# An antibody Fv against a Microscilla helicase

A tryptophan on one helix, with histidines close by, is the landmark of this site on a Microscilla helicase, represented here by what may be a single domain. The structures are all modeled, so every effect on binding is a prediction, not a measurement.

Target sequence: MQSGGAIPVGAAWKQSFEALKAFNEEHGHFRLSKKQPRQKGLSHWVDHQRACFKKGILSTVKINLLNSIGFVWNPPKIKKTN

Starting Fv: VH: EVQLVESGGGLVQPGGSLRLSCAASGFDLIFYAIHWVRQAPGKGLEWVGWIYLLWGTTDYADSVKGRFTISADTSKNTAYLQMNSLRAEDTAVYYCARENDGLDYWGQGTLVTVSS VL: DIQMTQSPSSLSASVGDRVTITCRASQDIIIYLAWYQQKPGKAPKLLIYSASHLQSGVPSRFSGSGSGTDFTLTISSLQPEDFATYYCQQSEDNHLTFGQGTKVEIK

Numbering runs sequentially along each chain. Each step mutates the parent sequence, meaning the best design so far, and is compared with it.

## The heavy-chain loops

Step 1. Heavy A33 grazes target A12, and heavy L54 rests against target G41 and W45. True or false: with heavy A33E + L54K, predicted binding falls below that of the parent sequence.

Result: True, and by a wide margin. No reliable pose emerges. Both mutations bring charge to a nonpolar surface, which probably accommodates it poorly.

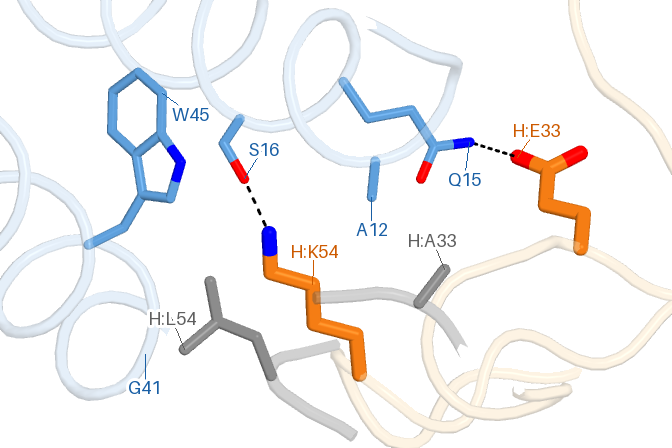
Heavy A33E + L54K near target A12, G41 and W45, with old side chains gray, new ones orange and target residues blue. Each close-up shows one of several predicted models, with close polar atoms joined by dashes; the discussion ignores those that don't recur across predictions.

Step 2. Heavy Y32 brushes target H48. Heavy D101 contacts target V9, hydrogen-bonds to the G10 backbone and forms a salt bridge with K62. Does heavy Y32F + D101L sacrifice binding strength?

Result: Yes, predicted strength drops, and the pose is uncertain. Leucine cannot form the salt bridge, a plausible cause, though the tyrosine hydroxyl disappears too.

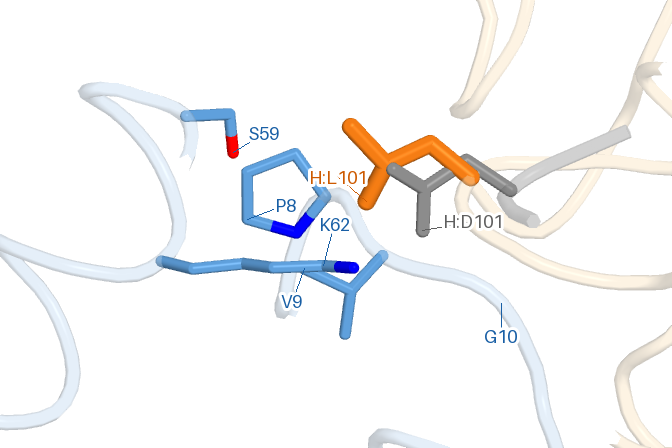
Heavy D101L near target V9, G10 and K62.

Step 3. Heavy Y52 lies against target A12, heavy W55 covers target Q15, S16, A19 and L42, and both hydrogen-bond to S16. What verdict would you give heavy Y52D + W55F?

Result: Unfavourable; predicted binding goes down, with no dependable placement. Shrinking both residues probably uncovers helix surface, and phenylalanine lacks tryptophan's hydrogen-bond donor.

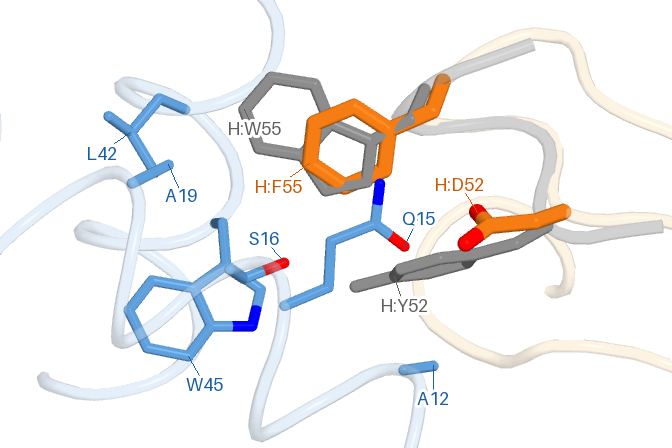
Heavy Y52D + W55F near target A12, Q15, S16, A19 and L42.

## Around the target's N-terminal loop and K62

Step 4. Light I30 just reaches target A6, while light Y32 leans on target I7 and hydrogen-bonds to its backbone. How does light I30M + Y32N compare with the parent sequence in affinity?

Result: It outperforms it in the prediction, and both mutations are kept. Light M30 lies along target A6, I7 and P8; light N32 meets P8 and hydrogen-bonds to the V9 backbone.

The heavy chain shifts too. Its W50 gains contact with target A11, and its Y52 and D101 gain hydrogen bonds to target W45 and S59, respectively. Heavy E99 loses its bonds to the target A11 and A12 backbone, and heavy D101 leaves target V9. The smaller asparagine may let the whole Fv settle differently, though methionine could contribute.

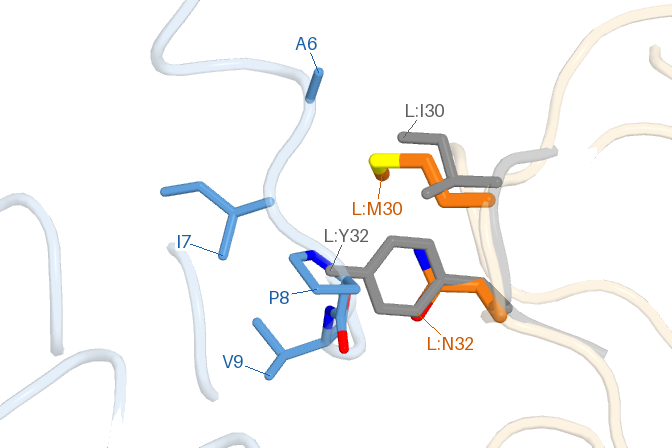
Light I30M + Y32N near target A6, I7, P8 and V9, with the old binder laid onto the new pose.

Step 5. Heavy E99 now only skims target G10 and A11, and heavy N100 hydrogen-bonds to target K62. Is heavy E99D + N100P a help, a hindrance or neither?

Result: A large predicted hindrance, leaving the pose unresolved. Proline removes the amide that meets the lysine and may distort CDR-H3; the shorter acid could also matter.

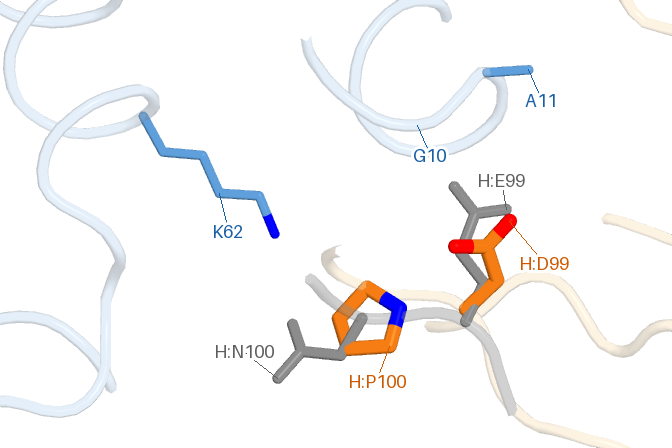
Heavy E99D + N100P near target G10, A11 and K62.

Step 6. Light Y49, a framework residue, makes glancing contact with target S59. True or false: light Y49H is expected to bind less well than the parent sequence.

Result: True, much less well, and no convincing complex forms. So light a contact does not explain the loss; the tyrosine may support neighbouring loops.

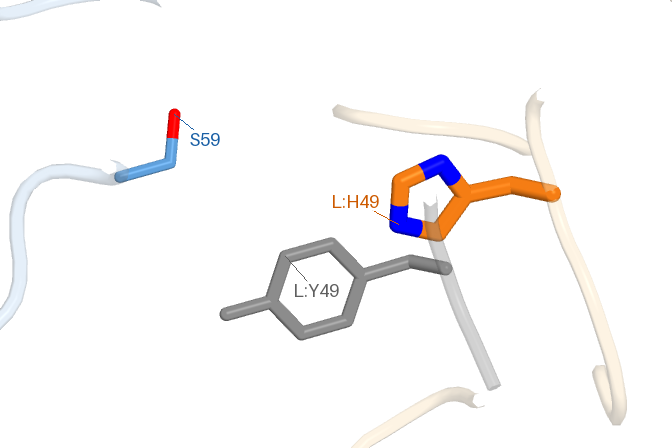
Light Y49H near target S59.

## The heavy chain on the target's helices

Step 7. Heavy L54 sits on target G41 and W45, and heavy N100 bonds to target K62. Does heavy L54T + N100D sacrifice binding strength?

Result: Yes, predicted strength falls sharply, with no trustworthy pose. Aspartate could in principle pair with lysine, but it adds charge beside heavy E99 and D101, while threonine offers less nonpolar surface than leucine. Either could be responsible.

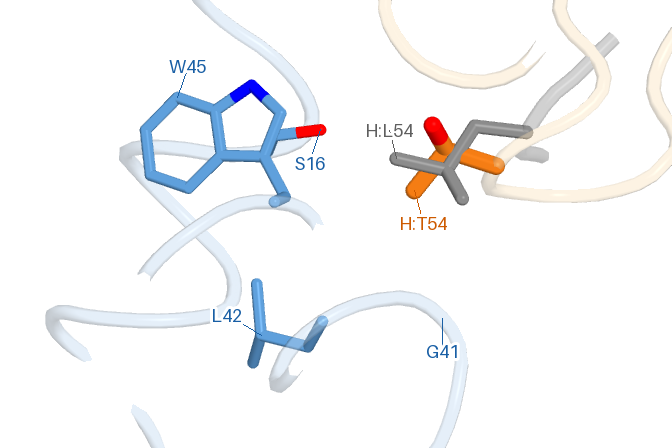
Heavy L54T near target G41, L42 and W45.

Step 8. Heavy Y32 now presses against target H48 and hydrogen-bonds to it, while heavy L54 covers target G41 and W45. What is your verdict on heavy Y32I + L54V?

Result: Strongly unfavourable; computed binding plunges and the placement is doubtful. Isoleucine cannot make the hydrogen bond, and valine may be too short to reach the tryptophan.

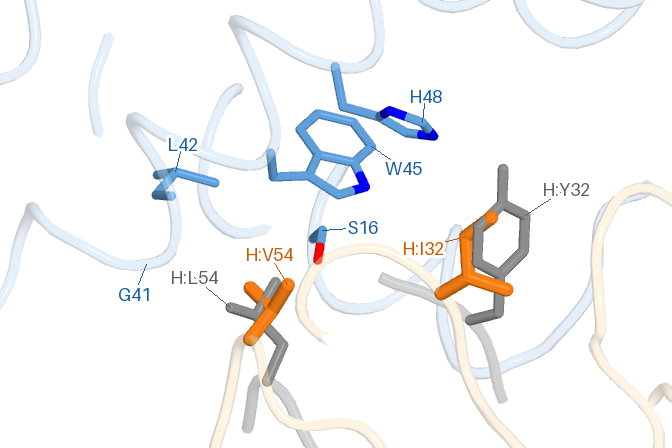
Heavy Y32I + L54V near target G41, W45 and H48.

Step 9. Heavy W50 lies over target A11 and A12. How does the affinity of heavy W50L compare with that of the parent sequence?

Result: It is predicted to fall short, and its pose is unsettled. This lone mutation suggests that the small alanines need a broad ring to cover them, which leucine cannot supply.

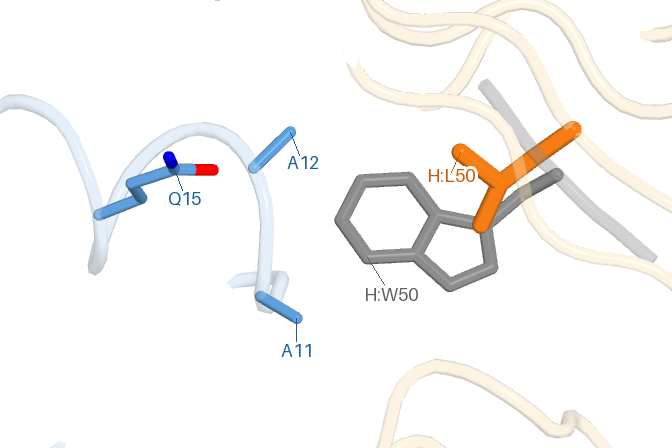
Heavy W50L near target A11, A12 and Q15.

Step 10. Heavy D101 hydrogen-bonds to target S59 and pairs with K62; light M30 contacts target A6, I7 and P8. Does heavy D101Q + light M30F help, hinder or do neither?

Result: It hinders predicted binding, and no firm pose appears. Glutamine is polar but uncharged, so this echoes step 2 in losing the salt bridge. The phenylalanine's share is unknown.

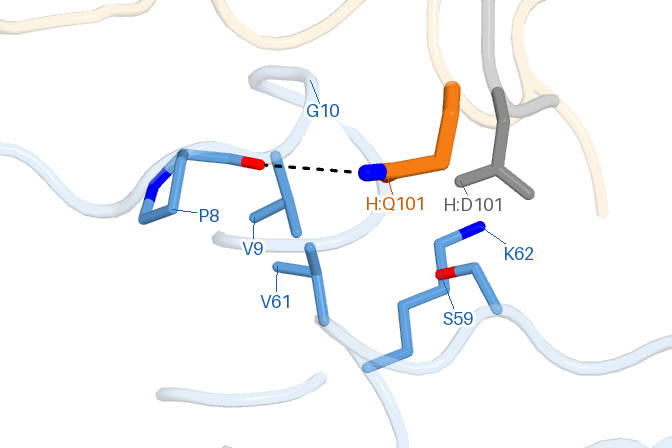
Heavy D101Q near target S59, V61 and K62.

Step 11. Heavy Y32 bonds to target H48, and heavy L54 nestles against target G41 and W45. True or false: heavy Y32F + L54I weakens modeled binding.

Result: True, severely, with no credible pose. Even these conservative mutations remove a hydroxyl and move a branch point, suggesting that at least one position needs a precise fit.

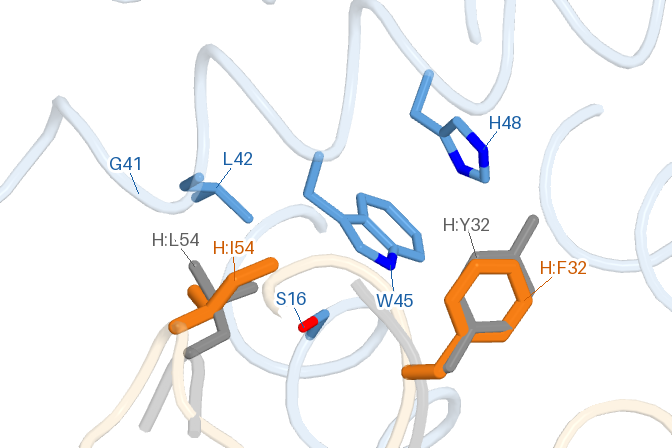
Heavy Y32F + L54I near target G41, W45 and H48.

Step 12. Heavy L54 touches target G41 and W45; heavy W55 spans target Q15, S16, A19 and L42 and bonds to S16. Does heavy L54H + W55H cost binding strength?

Result: Yes, the predicted cost is large, and the Fv cannot be placed reliably. Polar imidazoles are probably poor substitutes on this largely hydrophobic patch.

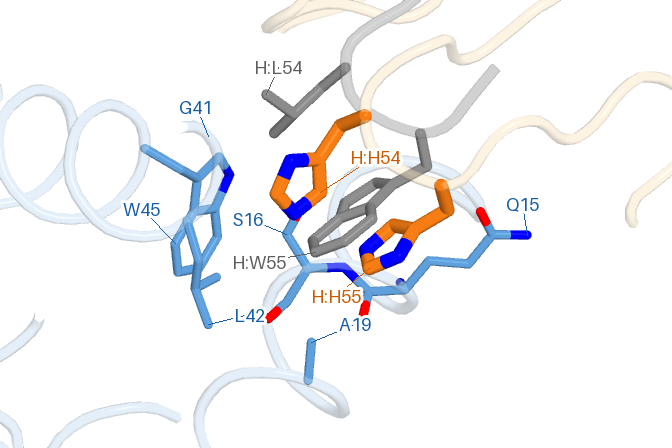
Heavy L54H + W55H near target S16, A19, L42 and W45.

## Contacts from both chains

Step 13. Heavy T57 hydrogen-bonds to target Q15, and light M30 runs along target A6, I7 and P8. What verdict would you give heavy T57Y + light M30Q?

Result: Very unfavourable; predicted binding drops steeply and the pose is indeterminate. Tyrosine may be too bulky to keep the Q15 bond, but the glutamine's effect cannot be separated out.

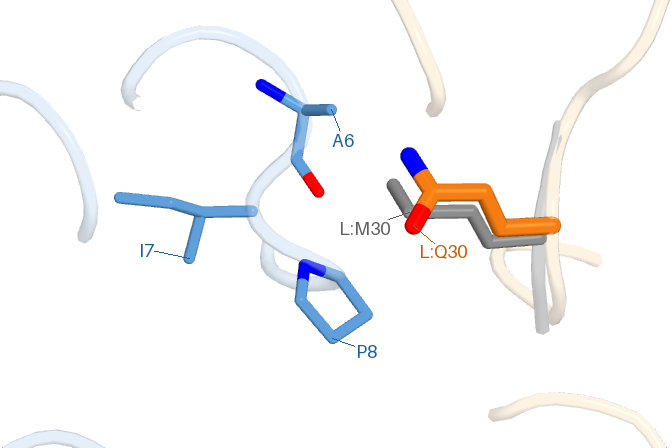
Light M30Q near target A6, I7 and P8, with the variant laid onto the earlier design's pose.

Step 14. Light N32 contacts target P8 and bonds to the V9 backbone, while light N94 grazes target A11. How does light N32Y + N94E compare in affinity with the parent sequence?

Result: It falls short in the prediction. Light Y32 meets target A6 and hydrogen-bonds to K14 and the I7 backbone; light E94 finds no lasting partner.

Heavy E99 and D101 recover the contacts lost in step 4, but heavy W50, Y52 and T57 lose their links to target A11, W45 and Q15, respectively. This partial reversal suggests that light position 32 steers the pose, although neither step isolates it.

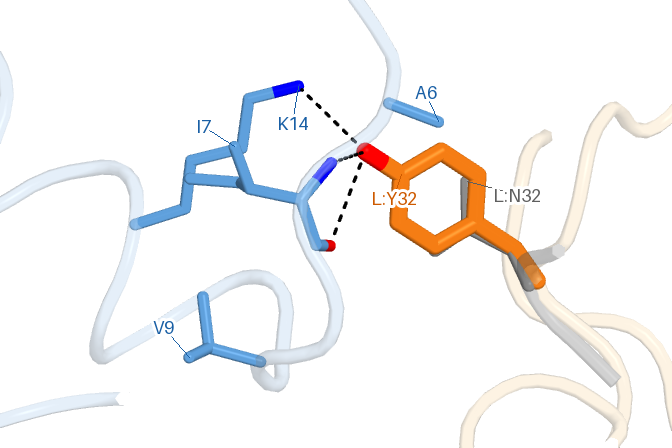
Light N32Y near target A6, I7, V9 and K14, with the old binder laid onto the new pose.

Step 15. Heavy F31 rests on target H44, W45 and H48. Is heavy F31L a help, a hindrance or neither?

Result: A predicted help, and it joins the parent sequence. Leucine keeps the same partners, while heavy D28 gains a hydrogen bond to target H44 and light M30 reaches target G5. A smaller hydrophobic side chain probably fits more easily among these rings.

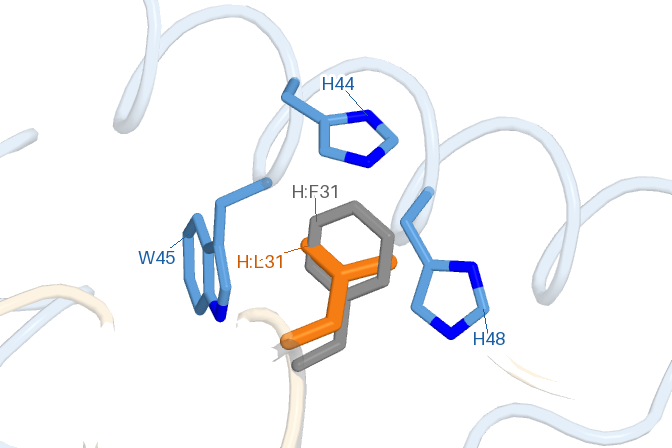
Heavy F31L near target H44, W45 and H48.

Step 16. Heavy Y52 contacts target A12, Q15 and S16 and hydrogen-bonds to S16 and W45; heavy L54 sits on target G41 and W45. True or false: heavy Y52N + L54F lowers expected binding.

Result: True, greatly, and no clear pose remains. Asparagine probably lacks tyrosine's reach, and phenylalanine may crowd a space suited to leucine.

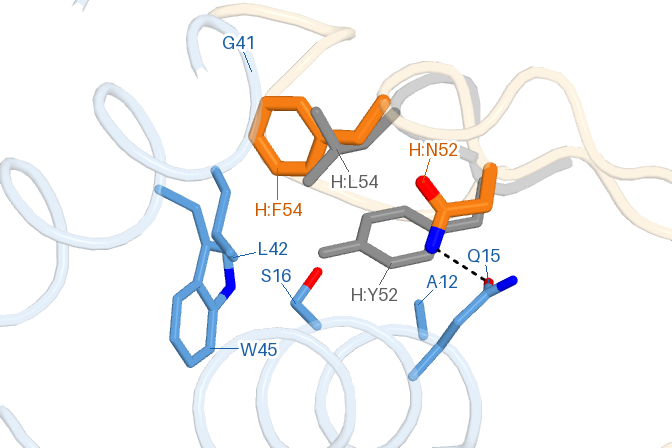
Heavy Y52N + L54F near target A12, S16, G41 and W45.

## The light-chain edge

Step 17. Light M30 now lies against target G5 and A6, and light N94 brushes target A11. Does light M30Y + N94S sacrifice binding strength?

Result: No, predicted strength improves, and both mutations carry forward. Light Y30 only skims target G5 and A6, light S94 stays marginal at target A11, and light N32 loses contact with target P8. These contacts do not explain the gain.

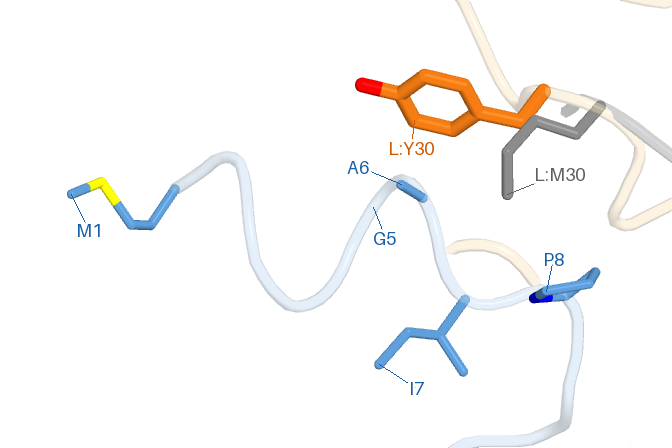
Light M30Y near target G5, A6, I7 and P8.

Step 18. Light Y30 skims target G5 and A6, and light E92 just reaches G5. What is your verdict on light Y30H + E92Y?

Result: Favourable; predicted binding goes up, and both are kept. Light H30 grazes target G5, light Y92 settles onto it, and light N32 regains target P8. A flat ring may suit the exposed glycine backbone better than an acid, though the credit cannot be divided.

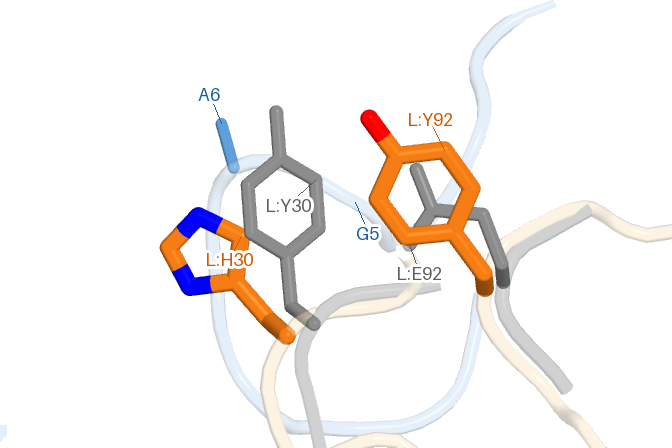
Light Y30H + E92Y near target G5 and A6.

## What the target wants

The best design comes from step 18 and carries heavy F31L with light I30H + Y32N + E92Y + N94S. It is predicted to bind far better than the start, with a confidently modeled interface.

Final Fv: VH: EVQLVESGGGLVQPGGSLRLSCAASGFDLILYAIHWVRQAPGKGLEWVGWIYLLWGTTDYADSVKGRFTISADTSKNTAYLQMNSLRAEDTAVYYCARENDGLDYWGQGTLVTVSS VL: DIQMTQSPSSLSASVGDRVTITCRASQDIHINLAWYQQKPGKAPKLLIYSASHLQSGVPSRFSGSGSGTDFTLTISSLQPEDFATYYCQQSYDSHLTFGQGTKVEIK

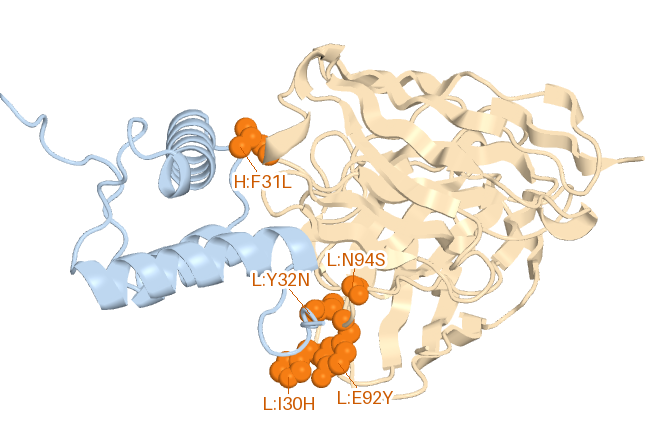
The whole final complex, with the target pale blue, the binder pale orange and side chains that differ from the start as orange spheres.

On the target's helices, the predictions favor close hydrophobic packing: leucine at heavy 31 against target H44, W45 and H48, and tryptophan at heavy 50 over target A11 and A12. Single mutations support both choices. They also favor keeping heavy Y52 and W55 around target S16, and heavy L54 on target G41 and W45. Every variant that replaces this leucine fares far worse, though each carries a second mutation.

The favored polar partners are heavy D28 for target H44, heavy Y32 for target H48, heavy T57 for target Q15, and heavy N100 and D101 for target K62. At the target's N-terminal loop, the predictions lean toward a small asparagine at light 32 and tyrosine at light 92, while light 30 accepts varied side chains.

The predictions argue against charging the nonpolar patch, shrinking the aromatics of CDR-H2, neutralizing heavy D101, or replacing light Y49 merely because its contact looks minor.